Designing a minibinder against a DUF1992 domain

The site on this DUF1992 domain-containing protein from Chloroflexota posed a mixed chemical problem: a largely helical surface set nonpolar side chains, which favor burial, among charged ones, which need water or a polar partner. Nothing was assayed, and all structures and binding effects came from a model.

Target: MDQQIRDAQERGDFDNLPGKGKPLNLEGNPYASDREMAFKILRDAGYAPEWIELDKAIRGHLEQARAALSRSWAWYRASLERLAQRSDAWAEGERCRLQDGWQRAVDAFQAEVKAINADIDELNLKVPSSRFQRARLDAARELEQLTDQGT

Starting binder, 73 residues: MEEHLRGKSEESVLNALEILLDVAESVAEQFPNDEEKREAAYRIFEEALRLYFERFGPSPEAERLLERFRKLR

Modelled complex:
Amino acid sequence: MDQQIRDAQERGDFDNLPGKGKPLNLEGNPYASDREMAFKILRDAGYAPEWIELDKAIRGHLEQARAALSRSWAWYRASLERLAQRSDAWAEGERCRLQDGWQRAVDAFQAEVKAINADIDELNLKVPSSRFQRARLDAARELEQLTDQGT
Amino acid sequence: MEEHLRGKSEESVLNALEILLDVAESVAEQFPNDEEKREAAYRIFEEALRLYFERFGPSPEAERLLERFRKLR
Repeated sequence: MDQQIRDAQERGDFDNLPGKGKPLNLEGNPYASDREMAFKILRDAGYAPEWIELDKAIRGHLEQARAALSRSWAWYRASLERLAQRSDAWAEGERCRLQDGWQRAVDAFQAEVKAINADIDELNLKVPSSRFQRARLDAARELEQLTDQGT
Repeated sequence: MEEHLRGKSEESVLNALEILLDVAESVAEQFPNDEEKREAAYRIFEEALRLYFERFGPSPEAERLLERFRKLR
């Protein structure tokens, strides 16, 4: 866990991060929200080709995966805080179990990102214009962003 | 349709309009002999553009989209 934070600090968040040649805040991009509005309009009007349904499925899957990871992180941090005042053998055992649980949540999230990226690859073959393509996700960056919010 | 646009900024509605027009252009390219599909996509853009003008009035950006649409038809 701390290794990912140290690695980001060693590289500097300004110089060597992936995507350095473009703005990295795609979630704050008004176009992404406006894209979803347009797709909802099309879908409600009865224009729902396979690629629009796949795009919706990708968005929903990503939202669910991020929410699950966020809940696991919050629970993990809260559990560690409850143990912060204890140093007996039981508490150390609980910290190990909590770390194992968190690692399983990380592993599950990485598997979800892999599945989502497979769907993104499929979407990108089916869209009528490159304008509608989605960039693949970087699981390490997603994890870093989520755990940095809570740190 | 109006419910999707309600409360959105002029810039957001213009961006959505451009996307709807891109889709209409793509439909026209992919299905040049399918008038029903083309006209369905055209009606969606036209309705959204009408709602834009009702709410925001004319603008250079909206006029450019309308010109693109007229060339498409």

Edited residues below belong to the binder, and the residues they touch belong to the target. The baseline was the best design so far, and it changed only where stated.

Trial 1. Arginine went in place of Leu5, which lay against target Ile41, and leucine in place of Asn15, which hydrogen-bonded to Asp34. Predicted affinity fell sharply. No reliable pose emerged, perhaps because one edit put charge on a nonpolar contact and the other removed a hydrogen bond.

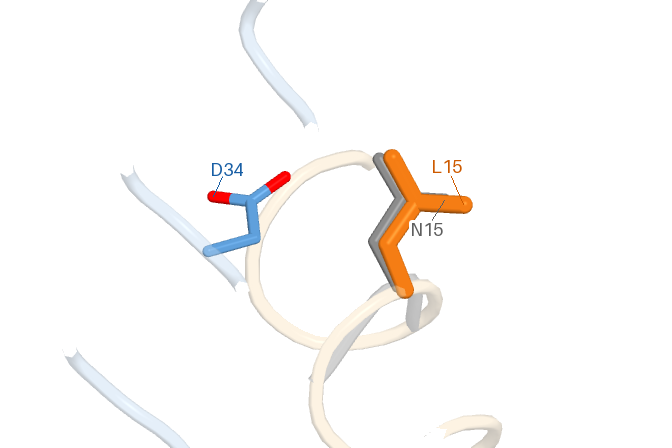
Leucine in place of Asn15 near Asp34, overlaid on the earlier pose, with the old side chain gray, the new one orange and target residues blue. Each close-up shows one of several predicted models, with close polar atoms joined by dashes; the description keeps to bonds found in a majority of the models.

Trial 2. Phenylalanine in place of Glu18, a salt-bridge partner of target Arg131, came with glutamate in place of Ser26, which touched Pro128. Modelled association seemed to deteriorate greatly. The binder's placement was uncertain; either larger side chain may have fitted poorly.

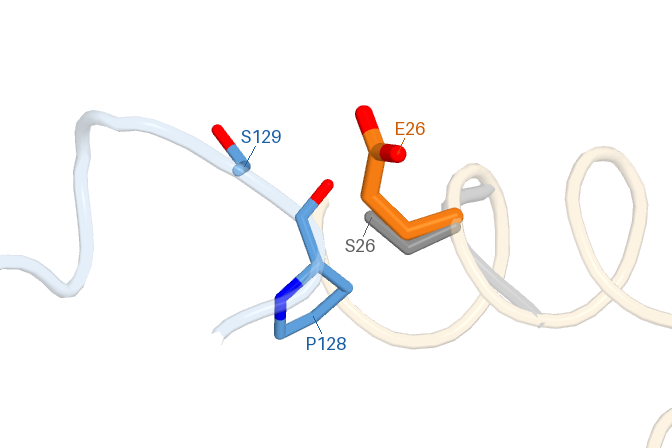
Glutamate in place of Ser26 near target Pro128 and Ser129, overlaid on the earlier pose.

Trial 3. Isoleucine went in place of Leu5, beside target Ile41, and threonine in place of Ser12, which hydrogen-bonded to Asp34. The model suggested lower affinity than before. It found no dependable pose, so contacts could not explain the cost of these conservative edits.

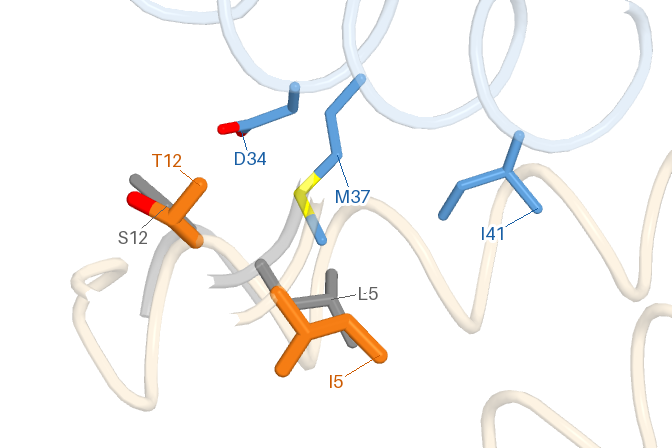
Threonine in place of Ser12 and isoleucine in place of Leu5, with target Asp34, Met37 and Ile41.

Trial 4. Tyrosine went in place of His4, which touched target Ile41 and hydrogen-bonded to Asp44, and isoleucine in place of Ala16, which grazed Asp34, Met37 and Ala38. Predicted affinity was neither raised nor lowered. Tyr4 kept the hydrogen bond and also reached Met37 and Lys40, while Ile16 packed against all three neighbors. Contacts lost by binder Leu20 and Val23 may have offset these gains.

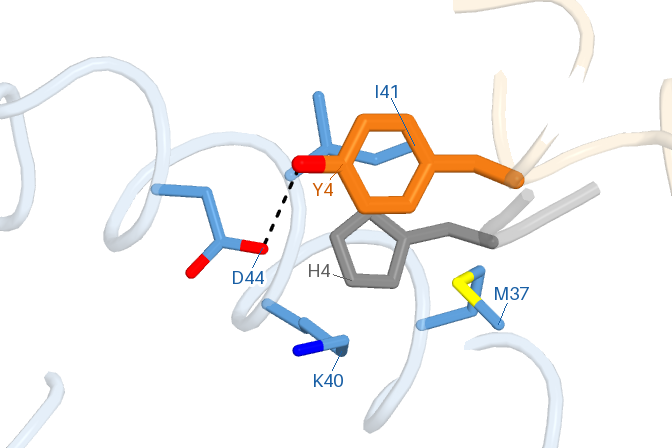
Tyrosine in place of His4, with target Met37, Lys40, Ile41 and Asp44.

Trial 5. Isoleucine in place of Ala16, which only brushed the target, was paired with isoleucine in place of Ala40, which had no lasting contact. Modelled association seemed to improve, and this became the baseline. Ile16 settled against target Asp34, Met37 and Ala38, and Ile40 reached Tyr47. Together they probably buried more nonpolar surface.

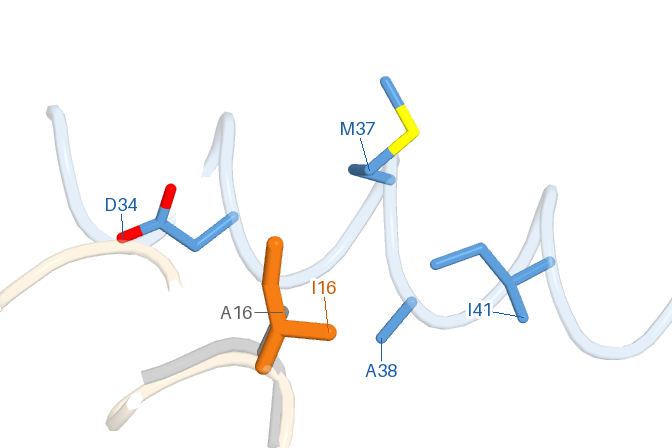
Isoleucine in place of Ala16, with target Asp34, Met37, Ala38 and Ile41.

Trial 6. Tyrosine went in place of Ile19, which touched target Tyr31, Arg35 and Ala38, and leucine in place of Asp22, salt-bridged to Arg131. The model put affinity below the baseline's. Tyr19 left Tyr31 and added Asp34, Arg131 and Phe132, while Leu22 traded the salt bridge for packing on Arg131 and Phe132. The two bulkier side chains may have crowded this patch.

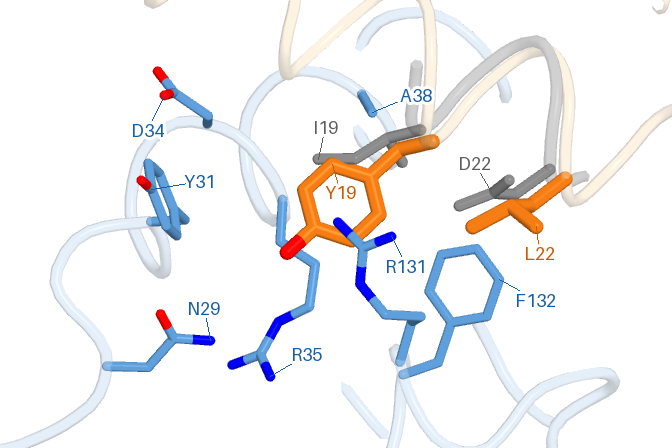
Tyrosine in place of Ile19 and leucine in place of Asp22, with target residues including Arg35, Arg131 and Phe132.

Trial 7. Arginine went in place of Asn15, which touched target Tyr31 and hydrogen-bonded to Asp34, and asparagine in place of Ile16, which rested on Asp34, Met37 and Ala38. Predicted affinity dropped steeply. No pose was trustworthy. Arginine may have been too long for the hydrogen-bonding position, or asparagine too polar for the packing one.

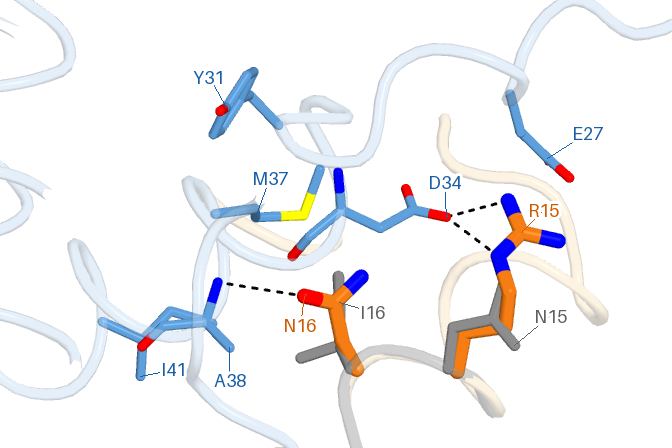
Asparagine in place of Ile16 and arginine in place of Asn15, with target residues including Tyr31, Asp34 and Met37.

Trial 8. Glutamate in place of Lys8, which touched target Met37, accompanied lysine in place of Glu18, salt-bridged to Arg131. Modelled association seemed to hold. Glu8 sat near the like-charged Asp34, and Lys18 made no consistent contact. The salt bridge thus appeared dispensable, although a restored contact between binder Leu5 and target Ile41 may have compensated.

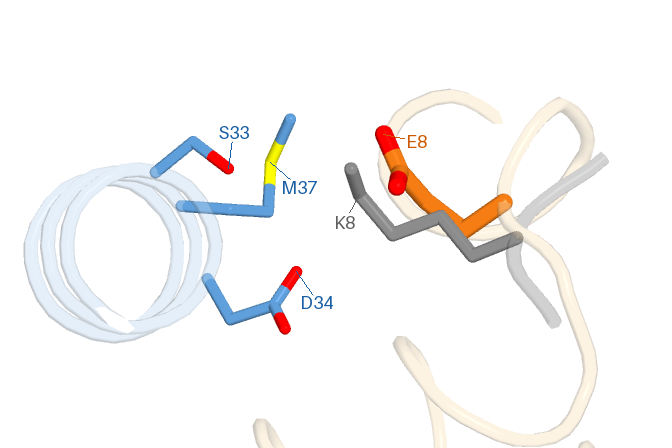
Glutamate in place of Lys8, with target Ser33, Asp34 and Met37.

Trial 9. Tyrosine went in place of His4, now touching target Met37, Lys40 and Ile41 and hydrogen-bonded to Asp44, and glutamate in place of Gln30, which touched Pro128. The model left affinity about where it was. Tyr4 kept those contacts and added packing on Asp44, while Glu30 disengaged. Either both effects were small or they cancelled.

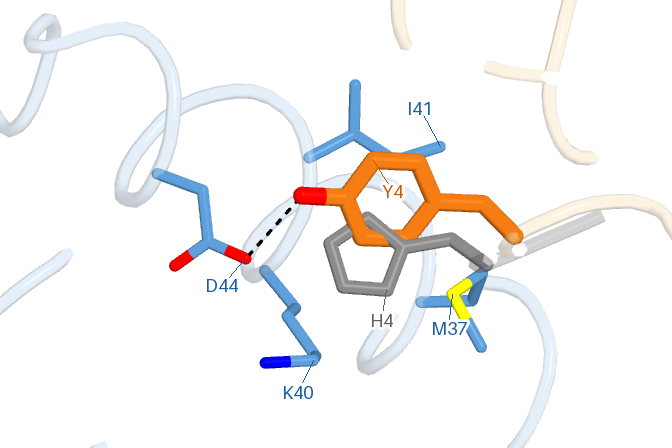
Tyrosine in place of His4 beside target Met37, Lys40, Ile41 and Asp44.

Trial 10. Glutamine went in place of Ile16, which lay on target Asp34, Met37 and Ala38, and glutamate in place of Ile44, which lay on Leu42 and Ala45. Predicted affinity was greatly lowered. The model could not place the binder reliably, plausibly because polar groups would have to shed water against mostly nonpolar partners.

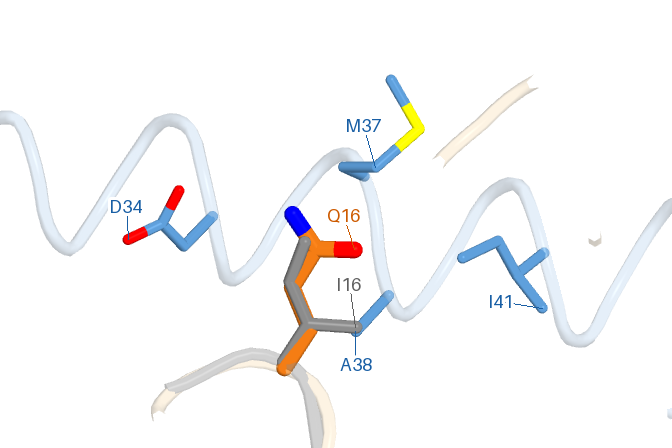
Glutamine in place of Ile16 near target Asp34, Met37, Ala38 and Ile41, overlaid on the earlier pose.

Trial 11. Lysine went in place of His4, the hydrogen-bond partner of target Asp44, and leucine in place of Ile16, which contacted Asp34, Met37 and Ala38. Modelled association seemed to deteriorate. Lys4 formed a salt bridge with Asp44, and Leu16 shifted from Asp34 to Ile41. The salt bridge may not have made up for losing a ring or isoleucine's shape.

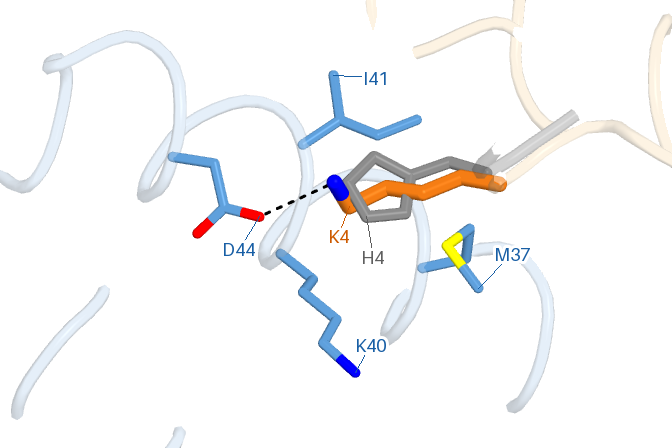
Lysine in place of His4, with target Met37, Lys40, Ile41 and Asp44.

Trial 12. Valine went in place of both Asp22, salt-bridged to target Arg131, and Ile44, which touched Leu42 and Ala45. The model suggested much higher affinity, and this became the baseline. Val22 packed on Arg131 and Phe132, while Val44 kept only Leu42. Binder Ile19, Lys37 and Ile40 gained contacts with target Phe39, Tyr47 and Ala45, respectively. Compact nonpolar side chains perhaps let the helices seat better, though neither edit was tested alone.

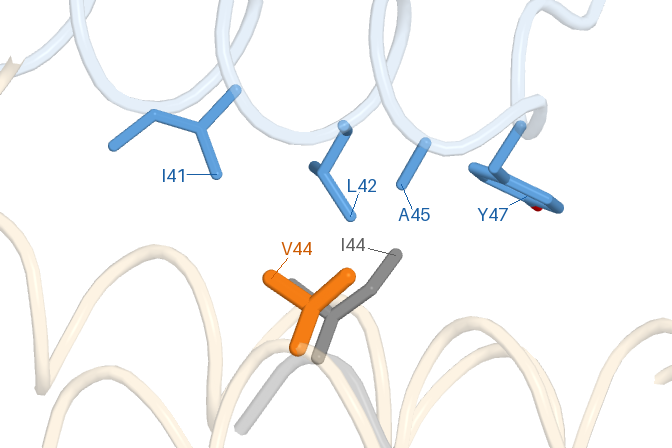
Valine in place of Ile44, with target Ile41, Leu42, Ala45 and Tyr47.

Trial 13. Histidine went in place of Ile16, set against target Asp34, Met37 and Ala38, and serine in place of Ile40, which touched Ala45. Predicted affinity fell far below the baseline's. No convincing pose remained, probably because both edits replaced hydrophobic packing with polar groups.

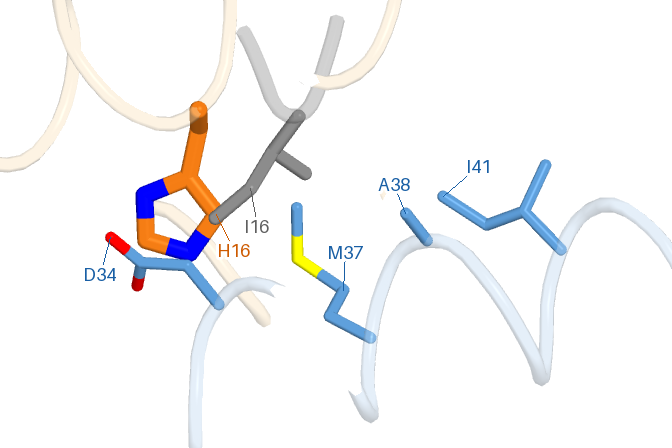
Histidine in place of Ile16, with target Asp34, Met37, Ala38 and Ile41.

Trial 14. Valine went in place of Ile19, which touched target Tyr31, Arg35, Ala38, Phe39 and Phe132, and methionine in place of Phe31, which grazed Tyr47. Modelled association seemed to weaken. Val19 no longer reached Tyr31, and Met31 had no stable contact. Valine may have underfilled a space that isoleucine suited.

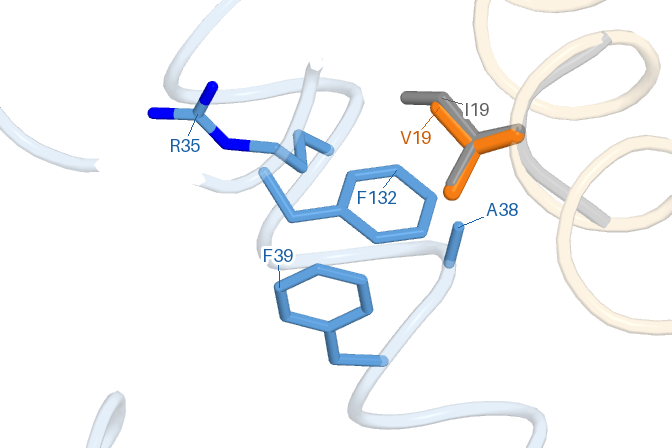
Valine in place of Ile19, with target Arg35, Ala38, Phe39 and Phe132 and the old binder overlaid on the new pose.

Trial 15. Tyrosine in place of His4, which spanned target Met37, Lys40, Ile41 and Asp44, came with threonine in place of Ala41, which lacked a regular contact. The model suggested higher affinity, and this became the baseline. Tyr4 kept the Asp44 hydrogen bond, Thr41 met target Tyr47, and binder Val44 moved from target Leu42 to Ile41. Tyr4 had appeared in two neutral pairs, so Thr41 or the combination plausibly mattered.

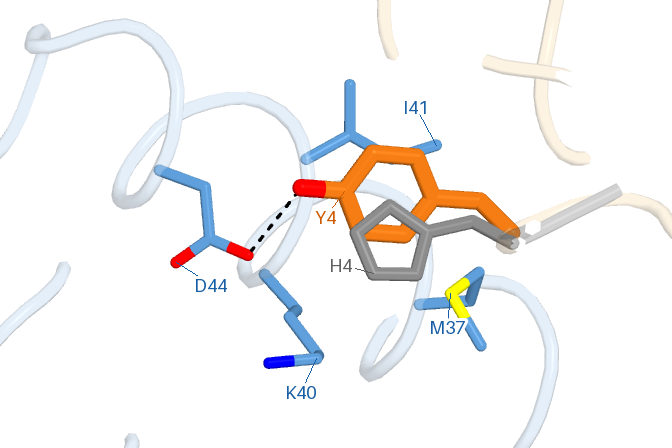
Tyrosine in place of His4, shown against target Met37, Lys40, Ile41 and Asp44.

Trial 16. Alanine went in place of Ser26, beside target Pro128, and aspartate in place of Thr41, which rested on Tyr47. Predicted affinity was lowered markedly. Ala26 still touched Pro128, but Asp41 only skimmed Leu42 and Tyr47, and binder Val44 lost target Ile41. A carboxylate beside this nonpolar patch was the likelier cause.

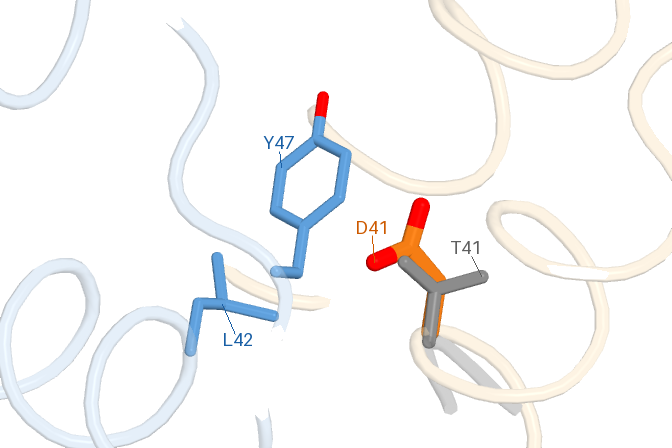
Aspartate in place of Thr41, with target Leu42 and Tyr47.

The best design came from trial 15 and carried Tyr4, Ile16, Val22, Ile40, Thr41 and Val44. Its interface was modelled with confidence, and its predicted binding was far better than the starting binder's.

Final sequence: MEEYLRGKSEESVLNILEILLVVAESVAEQFPNDEEKREITYRVFEEALRLYFERFGPSPEAERLLERFRKLR

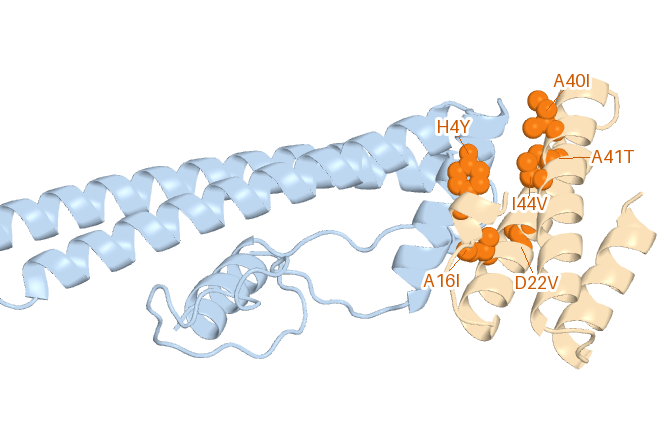
The final complex, with the target pale blue, the binder pale orange and side chains that differ from the start as orange spheres.

Although edits were always paired, the predictions favored a core of closely fitting aliphatic side chains: binder Ile16 over target Met37 and Ala38, Ile19 among Tyr31, Phe39 and Phe132, and Val22 against Arg131 and Phe132. Binder Leu20 and Val23, never varied, covered target Leu42. On the binder's second helix, Ile40, Thr41 and Val44 suited the target surface from Ile41 to Tyr47.

At the edges, the favored designs kept hydrogen bonds from binder Ser12 and Asn15 to target Asp34, and from a ring at position 4 to Asp44. Salt bridges appeared less valuable than fit. The predictions argued against polar side chains at binder position 16, serine at 40, acids at 41 or 44, and a larger or smaller residue at 19.